An asparagine on a helix of the target, a bacterial DUF1543 domain-containing protein, is the most distinctive residue of this site: several consecutive residues of an antibody Fv gather around it. The Fv also reaches a second patch, a short helix with its flanking loops.

Target sequence: MKLYLVHCGYYDPEISQGIYEFHVNFMVAAENFEMARANVKEKPEFKTKRMHVDGAQELEAVDGYRIELNSDASLAGESRVTPLHHRDLAPKKPIPSTS

Starting Fv: VH: DVQLQESGPSLVKPSQTLSLTCSVTGDLITNRPWSWIRKFPGNRLEYMGYVYLPSHIAYNPSLKSRISITRDTSKNQYYLDLNSVTTEDTATYYCANLHGEYWGQGTLVTVSA VL: DIVLTQSPATLSVTPGNSVSLSCRASQSILNRLHWYQQKSHESPRLLIKAASERMSGIPSRFSGSGSGTDFTLSINSVETEDFGMYFCQQLYTNAVTFGGGTKLEIK

The two are predicted to dock like this:
Amino acid sequence: MKLYLVHCGYYDPEISQGIYEFHVNFMVAAENFEMARANVKEKPEFKTKRMHVDGAQELEAVDGYRIELNSDASLAGESRVTPLHHRDLAPKKPIPSTS
Amino acid sequence: DVQLQESGPSLVKPSQTLSLTCSVTGDLITNRPWSWIRKFPGNRLEYMGYVYLPSHIAYNPSLKSRISITRDTSKNQYYLDLNSVTTEDTATYYCANLHGEYWGQGTLVTVSA
Amino acid sequence: DIVLTQSPATLSVTPGNSVSLSCRASQSILNRLHWYQQKSHESPRLLIKAASERMSGIPSRFSGSGSGTDFTLSINSVETEDFGMYFCQQLYTNAVTFGGGTKLEIK
């Protein structure tokens, strides 16, 4: 099981007479790219906007840290994401420097 | 209103394949993970596996060599195939969503010569 | 595989008394544990999700506690409708497992 970023495109006929391409990225877990693509195609947003897959990245490691995925069946069908917004990224109080 | 209904044979001969269908109404099977569970005589439950997205299938390791769980999104159904059955596979079979919020009524399958 | 050990195997209780059912995991499963009730000739019914989250429509006399390896289902003031089988289930890995069950019966 590997982590993929799948880059997708779509057109909106209500914007620029449908000639401007919009893009969305999906993060998916899959055994290979063919399965990652199949998973993305079943997502509601992908179907609703009639998207197509433009490309993908398989994320093996980042800056000296290997990416390892562990299953958790209690989270099947669910993604837990903590969104961080511009104002949430600013320090609100001192951060301890020792740990 | 999510409802699940198991269907299939009530009697299967040893060495044959047990094949069951779960029909789902009130939700699309693409929206959540779906499971097969069985209850043996003596009130023991066994989790058999689940299916979700095309690459998100998990099987009980003890069954992995002979189990298959598949979907037909156009019929809103998912299926259990259990190969090479023995009398030890006699049980009540349930379909359910993964978190166990919705269950079928269960179907008794007897494996007997 | 993660083994869930439920105890006792059978628990006899007089209605009105309170009981506790134990589920112990062979390794830490965080809070990835569900509790089910199954009465005769019925499908399992989810009581408690994620160790302690009581499902909508479940009487408040049912409560779940614990994390890691030791989990408890408590039933305060048992009613005659509560007898039957009780199962714990772990969903920590894709090798999902059930406990062996506890039979709650009227004394």
């Amino acid at each position: 099981m590997k982590l993929y970023l799948v880059h997708c495109g779509y057109y909106d006929p209500e914007i620029s007479q449908g000639i401007y391409e919009f893009h969305v990225n999906f993060m998916v877990a899959a055994e290979n790219f063919e399965m990652a693509r199949a998973n993305v195609k079943e997502k509601p947003e992908f179907k609703t906007k009639r998207m197509h897959v433009d490309g993908a990245q398989e994320l093996e490691a980042v800056d000296g840290y290997r990416i390892e995925l562990n299953s958790d069946a209690s989270l099947a069908g669910e993604s837990r994401v903590t969104p961080l917004h511009h104002r949430d990224l600013a320090p609100k109080k001192p951060i301890p420097s020792t740990s | 209103d999510v409802q699940l209904q198991e269907s299939g044979p009530s009697l299967v001969k040893p060495s044959q394949t047990l094949s069951l269908t779960c029909s789902v109404t009130g939700d699309l099977i693409t929206n959540r993970p779906w499971s097969w569970i069985r209850k043996f005589p003596g009130n023991r439950l066994e989790y058999m596996g689940y299916v979700y997205l095309p690459s998100h299938i998990a099987y009980n390791p003890s069954l992995k060599s002979r189990i298959s769980i598949t979907r037909d999104t156009s019929k809103n159904q998912y299926y259990l195939d259990l190969n090479s059955v023995t009398t030890e596979d006699t049980a009540t079979y349930y379909c359910a969503n993964l978190h166990g919020e919705y269950w079928g009524q269960g179907t008794l399958v007897t494996v007997s010569a | 595989d993660i083994v869930l050990t439920q105890s006792p195997a059978t628990l006899s209780v007089t209605p009105g008394n309170s009981v506790s059912l134990s589920c112990r995991a062979s390794q830490s499963i965080l809070n990835r544990l569900h509790w089910y009730q199954q009465k005769s000739h019925e499908s399992p019914r989810l009581l408690i999700k994620a160790a302690s989250e009581r499902m909508s429509g479940i009487p408040s006399r049912f409560s779940g506690s614990g994390s890691g390896t030791d989990f408890t289902l408590s039933i305060n003031s048992v009613e005659t409708e509560d007898f039957g089988m009780y199962f714990c289930q772990q969903l920590y890995t894709n090798a999902v497992t059930f406990g062996g069950g506890t039979k709650l019966e009227i004394k």

All structures and changes in binding described here are computed, and none has been checked by experiment. Numbering is sequential along each chain. Binder residues carry VH or VL, and the others belong to the target.

At the start, VH Leu53, VH Pro54 and VH Ser55 in CDR-H2 surround that asparagine, Asn39, while VH Arg71 forms a salt bridge with Glu42. The second patch, from Ser71 to Gly77, meets all three VH loops along with CDR-L1 and CDR-L3.

## Design 1

Against the starting Fv, VH Tyr50 to Phe, VH Ser55 to Glu and VL Leu91 to Phe are together predicted to give a far poorer binder. Originally, VH Tyr50 rests on Ala76, VH Ser55 hydrogen-bonds to Asn39, and VL Leu91 pairs with the backbone of Ala73 and Ser74. The variant cannot be placed reliably, so its contacts offer no explanation.

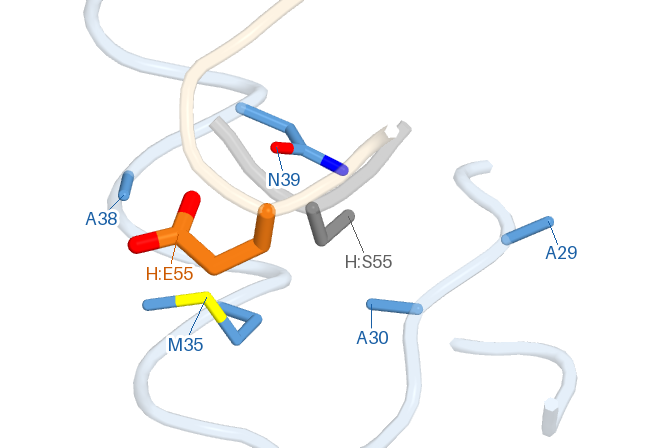
VH Ser55 to Glu, laid onto the earlier pose near Met35, Ala38 and Asn39, with the old side chain gray, the new one orange and target residues blue. In every panel, a dashed line is a polar contact in that particular model; some don't hold up in repeat predictions, and the text doesn't count them.

## Design 2

VL Thr93 to Lys lowers predicted affinity. The threonine in CDR-L3 only grazes Ser71 and Ala73, whereas the lysine makes a backbone hydrogen bond with Ala73. However, VH Ser55 loses its backbone bond to Asn39 and VL Asn94 no longer packs against Ser71, which may outweigh the gain.

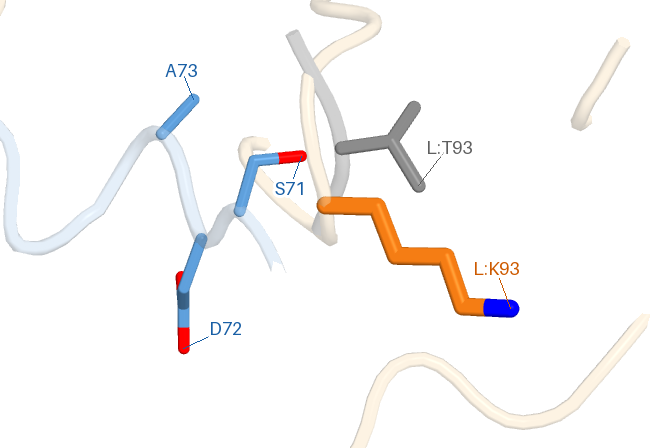
VL Thr93 to Lys beside Ser71, Asp72 and Ala73.

## Design 3

After VH Pro33 to Thr, modelled binding is worse than that of the running best. This CDR-H1 proline lies against Ala76 and Gly77, and a compact, rigid ring plausibly suits such small residues. That remains an inference, since the variant's pose is uncertain.

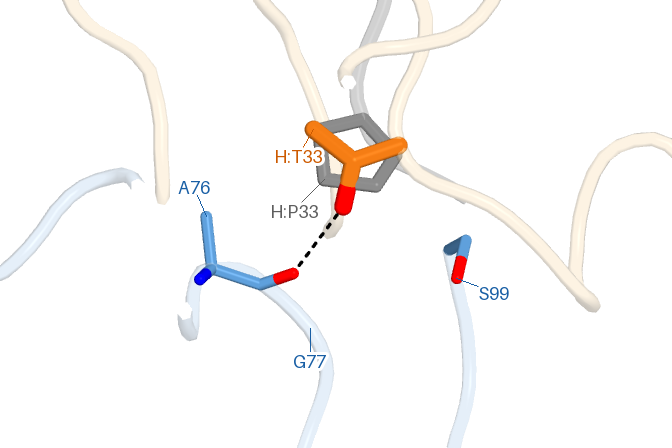
VH Pro33 to Thr near Ala76 and Gly77.

## Design 4

With VH Leu98 to Ile, VL Tyr92 to Gly and VL Asn94 to Ser, the Fv is expected to bind about as tightly as the running best. VH Ile98 turns a glancing contact with Ala73 into packing, and VL Ser94 trades packing against Ser71 for a backbone hydrogen bond. VL Gly92, like the tyrosine, hardly meets the target. VH Ser55 loses its backbone bond to Asn39, so gains and losses may cancel. The starting Fv stays the running best.

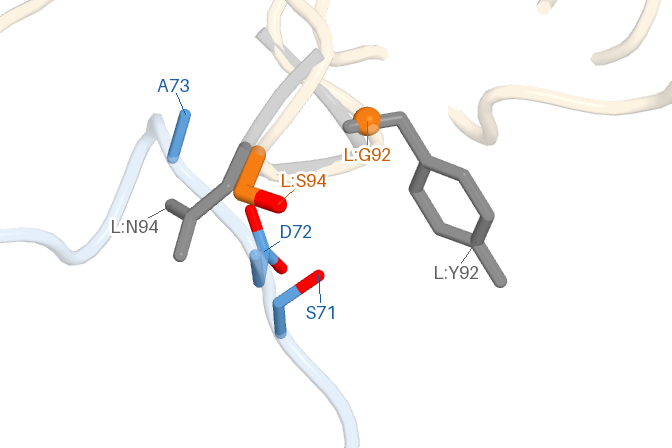
VL Asn94 to Ser and VL Tyr92 to Gly beside Ser71, Asp72 and Ala73.

## Design 5

With VH Ser55 to Tyr, predicted binding improves over the running best. The serine touches Met35 and bonds to Asn39 through both backbone and side chain. Tyrosine keeps only the backbone bond but spreads across Met35 and Ala38, suggesting that covering this nonpolar surface is worth more than the small polar contact. Nearby, VH Pro54 leaves Ala38, and VH His56 exchanges a bond to the Ala29 backbone for packing against Ala76. The substitution is carried forward.

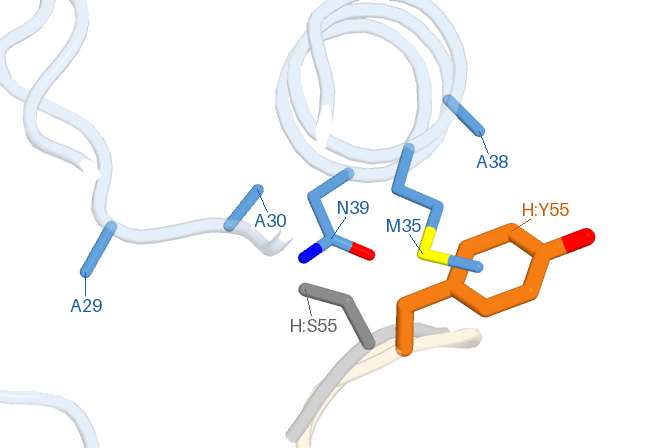
VH Ser55 to Tyr with Met35, Ala38 and Asn39.

## Design 6

Against the running best, VH Tyr52 to Thr, VH Tyr55 to Asp and VL Asn94 to Tyr are predicted to leave a much poorer binder. The replaced residues contact Gly77, the Met35 and Ala38 pair, and Ser71, respectively. No trustworthy pose emerges. A carboxylate probably suits the nonpolar pair badly, but its effect cannot be separated from the others.

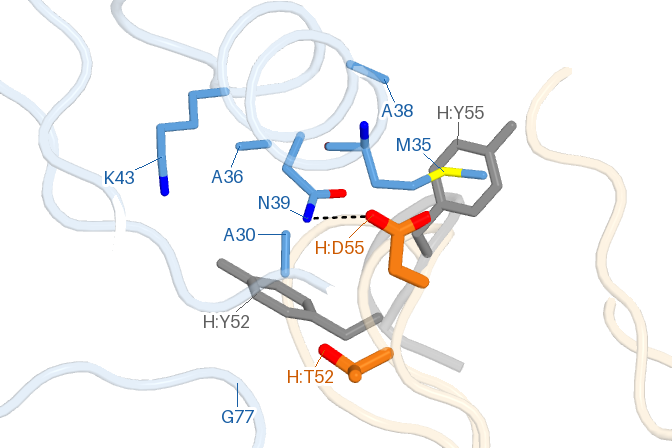
VH Tyr55 to Asp and VH Tyr52 to Thr with Met35, Ala38, Asn39 and Gly77.

## Design 7

VH Tyr50 to Trp brings computed affinity down. The larger ring sits on Ala76, as the tyrosine does. Around it, VH His56 leaves Ala76 to hydrogen-bond with Asn39 and the Ala29 backbone, and VL Asn94 loses its packing against Ser71. The cost may lie in these rearrangements.

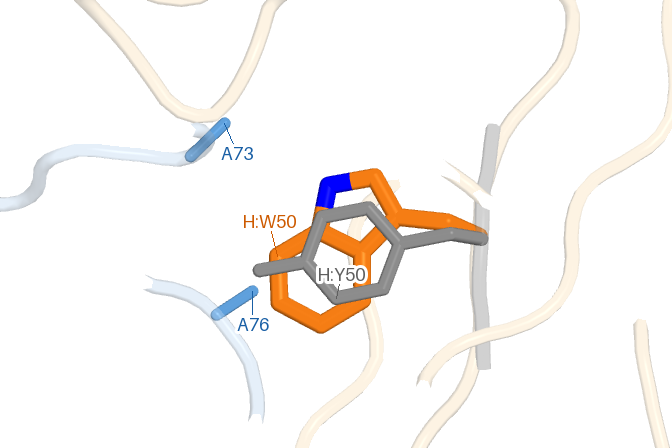
VH Tyr50 to Trp near Ala73 and Ala76.

## Design 8

After VH Tyr50 to Trp, VH His56 to Asn and VL Tyr92 to Ala, predicted binding is better than that of the running best. VH Trp50 again rests on Ala76, while VH Asn56 gives up the histidine's contact there and only brushes Asn39. VL Ala92 stays as peripheral as the tyrosine.

Since the tryptophan alone is unfavorable, one or both companions must matter. Perhaps a smaller neighbor makes room for the indole, although no design isolates that. All three substitutions are carried forward.

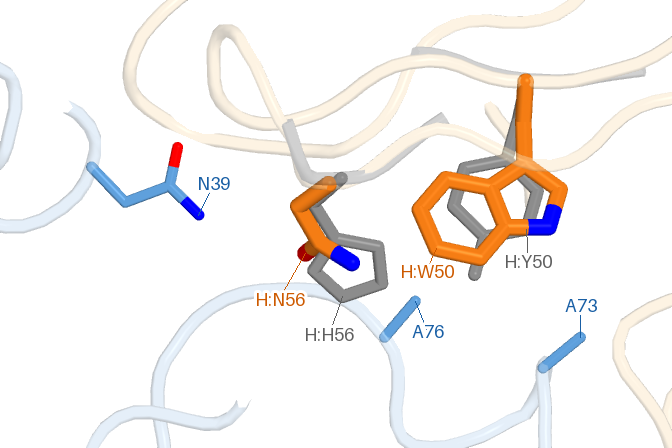
VH Tyr50 to Trp and VH His56 to Asn with Asn39, Ala73 and Ala76.

## Design 9

With VH Leu53 to Gly, VH Tyr55 to Phe and VL Asn94 to Asp, the Fv is expected to bind far less tightly than the running best. VH Phe55 and VL Asp94 preserve their predecessors' contacts, but glycine gives up the leucine's packing against Asn39 and Glu42. That loss, with added loop flexibility, is the likeliest cause, though the missing hydroxyl or new charge could contribute.

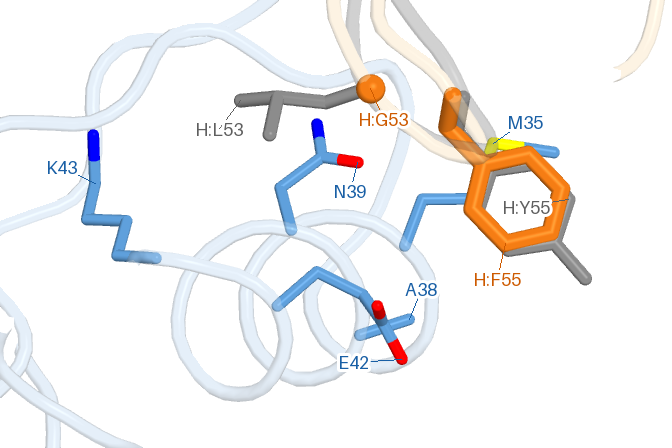
VH Tyr55 to Phe and VH Leu53 to Gly with Met35, Ala38, Asn39 and Glu42.

## Design 10

With VH Leu53 to Met, VH Pro54 to Gly and VH Tyr55 to Asn, modelled binding deteriorates sharply. The methionine still lies against Glu42 but no longer against Asn39. The glycine loses the proline's packing on Glu42, and VH Asn55 merely skims Met35, Ala38 and Asn39. CDR-H2 appears to loosen across the whole helix.

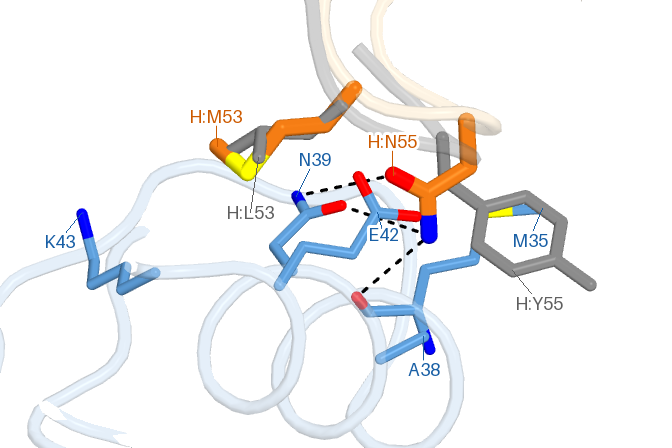
VH Tyr55 to Asn and VH Leu53 to Met with Met35, Ala38, Asn39 and Glu42.

## Design 11

Against the running best, VH Tyr55 to Ser is predicted to make a far poorer binder. Serine regains its side-chain bond to Asn39 and still touches Met35, but Ala38 passes to VH Pro54, and VH Leu53 comes off Glu42. This single reversion isolates the tyrosine's value and supports the inference that its packing outweighs the extra hydrogen bond.

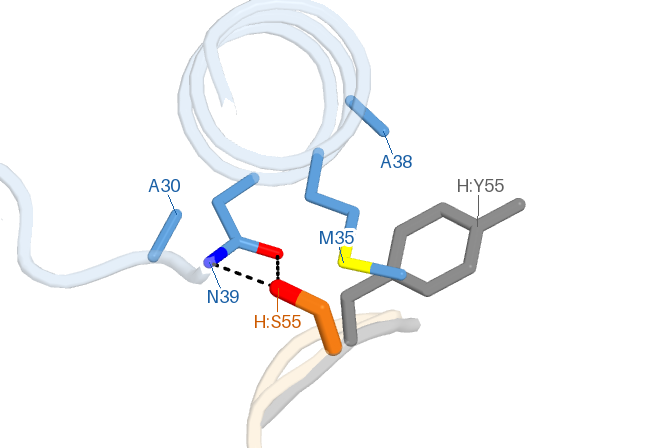
VH Tyr55 to Ser with Met35, Ala38 and Asn39.

## Design 12

VH Tyr55 to Gly, VH Asn56 to Ser and VL Asn94 to Glu together reduce predicted affinity. Glycine forfeits the tyrosine's packing and backbone bond, VH Ser56 remains marginal, and VL Glu94 keeps the backbone bond to Ser71 without the packing. VH Pro54 gains contact with Ala38 and a backbone bond to Asn39, which may explain why the drop is smaller than in design 11.

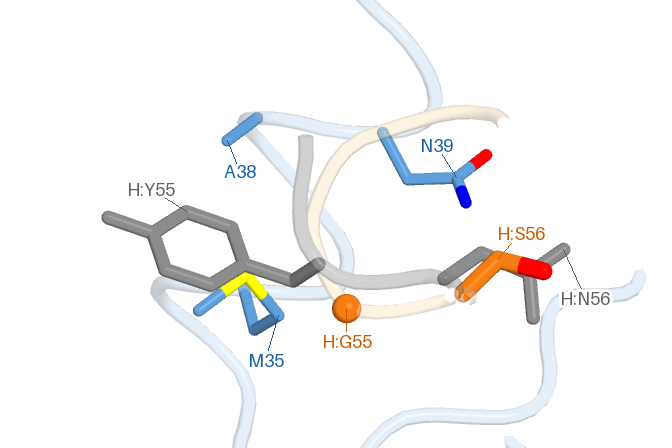
VH Tyr55 to Gly and VH Asn56 to Ser with Met35, Ala38 and Asn39.

## Design 13

After VL Leu91 to Phe, computed binding is on par with that of the running best. Both residues pack against Ala73 and Ser74 and make the same backbone hydrogen bonds, which need no particular side chain. VH His99 loses its hold on Ser74 while VH Tyr52 gains packing against Glu78, possibly an even trade. The leucine is retained.

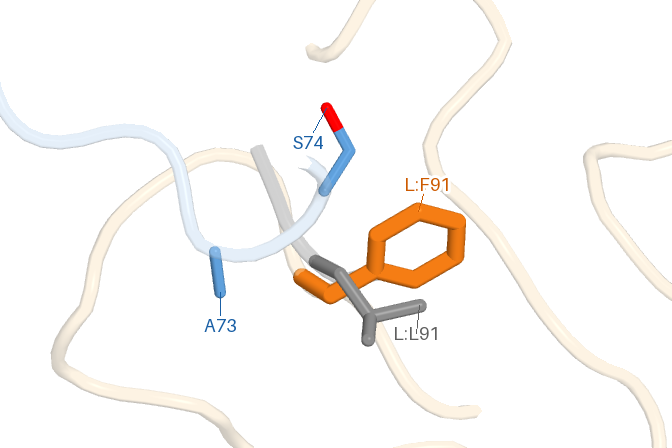
VL Leu91 to Phe beside Ala73 and Ser74.

## Design 14

With VH Leu53 to Phe, VH Asn56 to Gly and VL Arg32 to Lys, the Fv is expected to bind much more weakly than the running best. VH Leu53 normally fits against Asn39 and Glu42, and VL Arg32 forms a salt bridge with Asp72 and a hydrogen bond with Ser74. Lysine keeps the charge but may not serve both partners as a guanidinium can. Without a dependable pose, the cause stays unresolved.

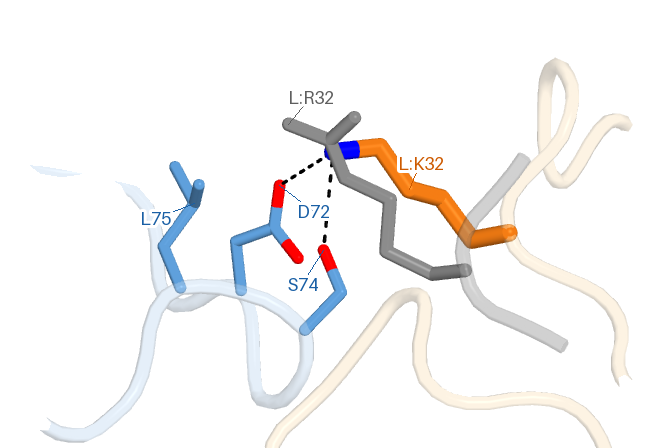
VL Arg32 to Lys near Asp72, Ser74 and Leu75.

## Design 15

With VH Tyr52 to Thr, predicted binding deteriorates versus the running best. The tyrosine covers Gly77 and hydrogen-bonds to the Glu78 backbone, whereas threonine, apparently too short for this, settles on Ala76. The contact of VH Pro33 with Gly77 and the salt bridge from VH Arg71 to Glu42 also disappear.

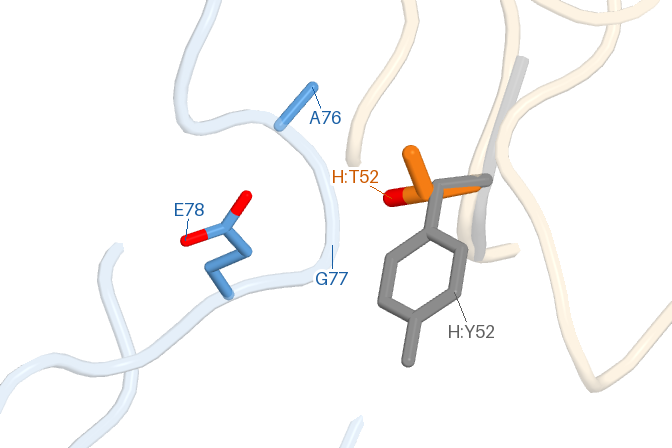
VH Tyr52 to Thr with Ala76, Gly77 and Glu78.

## What the target favors

The overall best is design 8, which carries VH Tyr50 to Trp, VH Ser55 to Tyr, VH His56 to Asn and VL Tyr92 to Ala. It is predicted to bind far better than the starting Fv, with moderate confidence in the modelled interface.

Its sequence: VH: DVQLQESGPSLVKPSQTLSLTCSVTGDLITNRPWSWIRKFPGNRLEYMGWVYLPYNIAYNPSLKSRISITRDTSKNQYYLDLNSVTTEDTATYYCANLHGEYWGQGTLVTVSA VL: DIVLTQSPATLSVTPGNSVSLSCRASQSILNRLHWYQQKSHESPRLLIKAASERMSGIPSRFSGSGSGTDFTLSINSVETEDFGMYFCQQLATNAVTFGGGTKLEIK

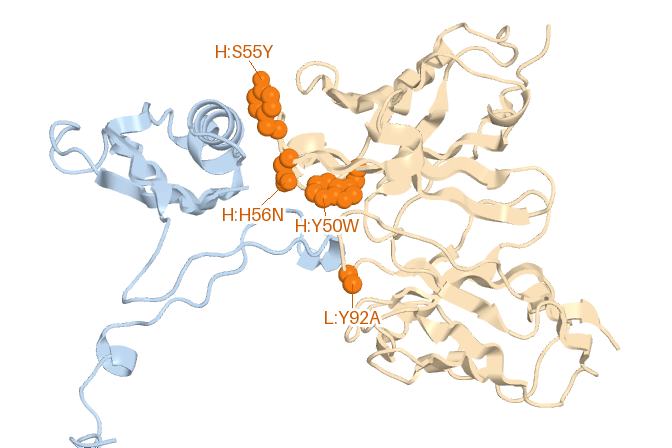
The whole final complex, with the target pale blue, the binder pale orange and side chains that differ from the start as orange spheres.

On the Asn39 helix, the predictions favor broad packing. The clearest preference is for VH Tyr55 across Met35 and Ala38, with its backbone bonded to Asn39. Nonpolar VH Leu53 and VH Pro54 continue that surface, and VH Arg71 pairs with Glu42.

On the second patch, they favor rings against small target residues: VH Pro33 on Ala76 and Gly77, and VH Tyr52 reaching over Gly77 to the Glu78 backbone. VH Trp50 is favored only in combination with VH Asn56 and VL Ala92. The polar contacts come from VL Arg32, VH His99 and the backbones of VL Asn94 and VL Leu91, where phenylalanine does about as well.

The predictions argue against small or acidic residues at VH position 55, threonine at VH positions 33 and 52, and lysine at VL position 93. Replacing VH Leu53, VH Pro54 or VL Arg32 also looks risky, although that evidence, like the evidence on acidic residues, comes only from combined substitutions.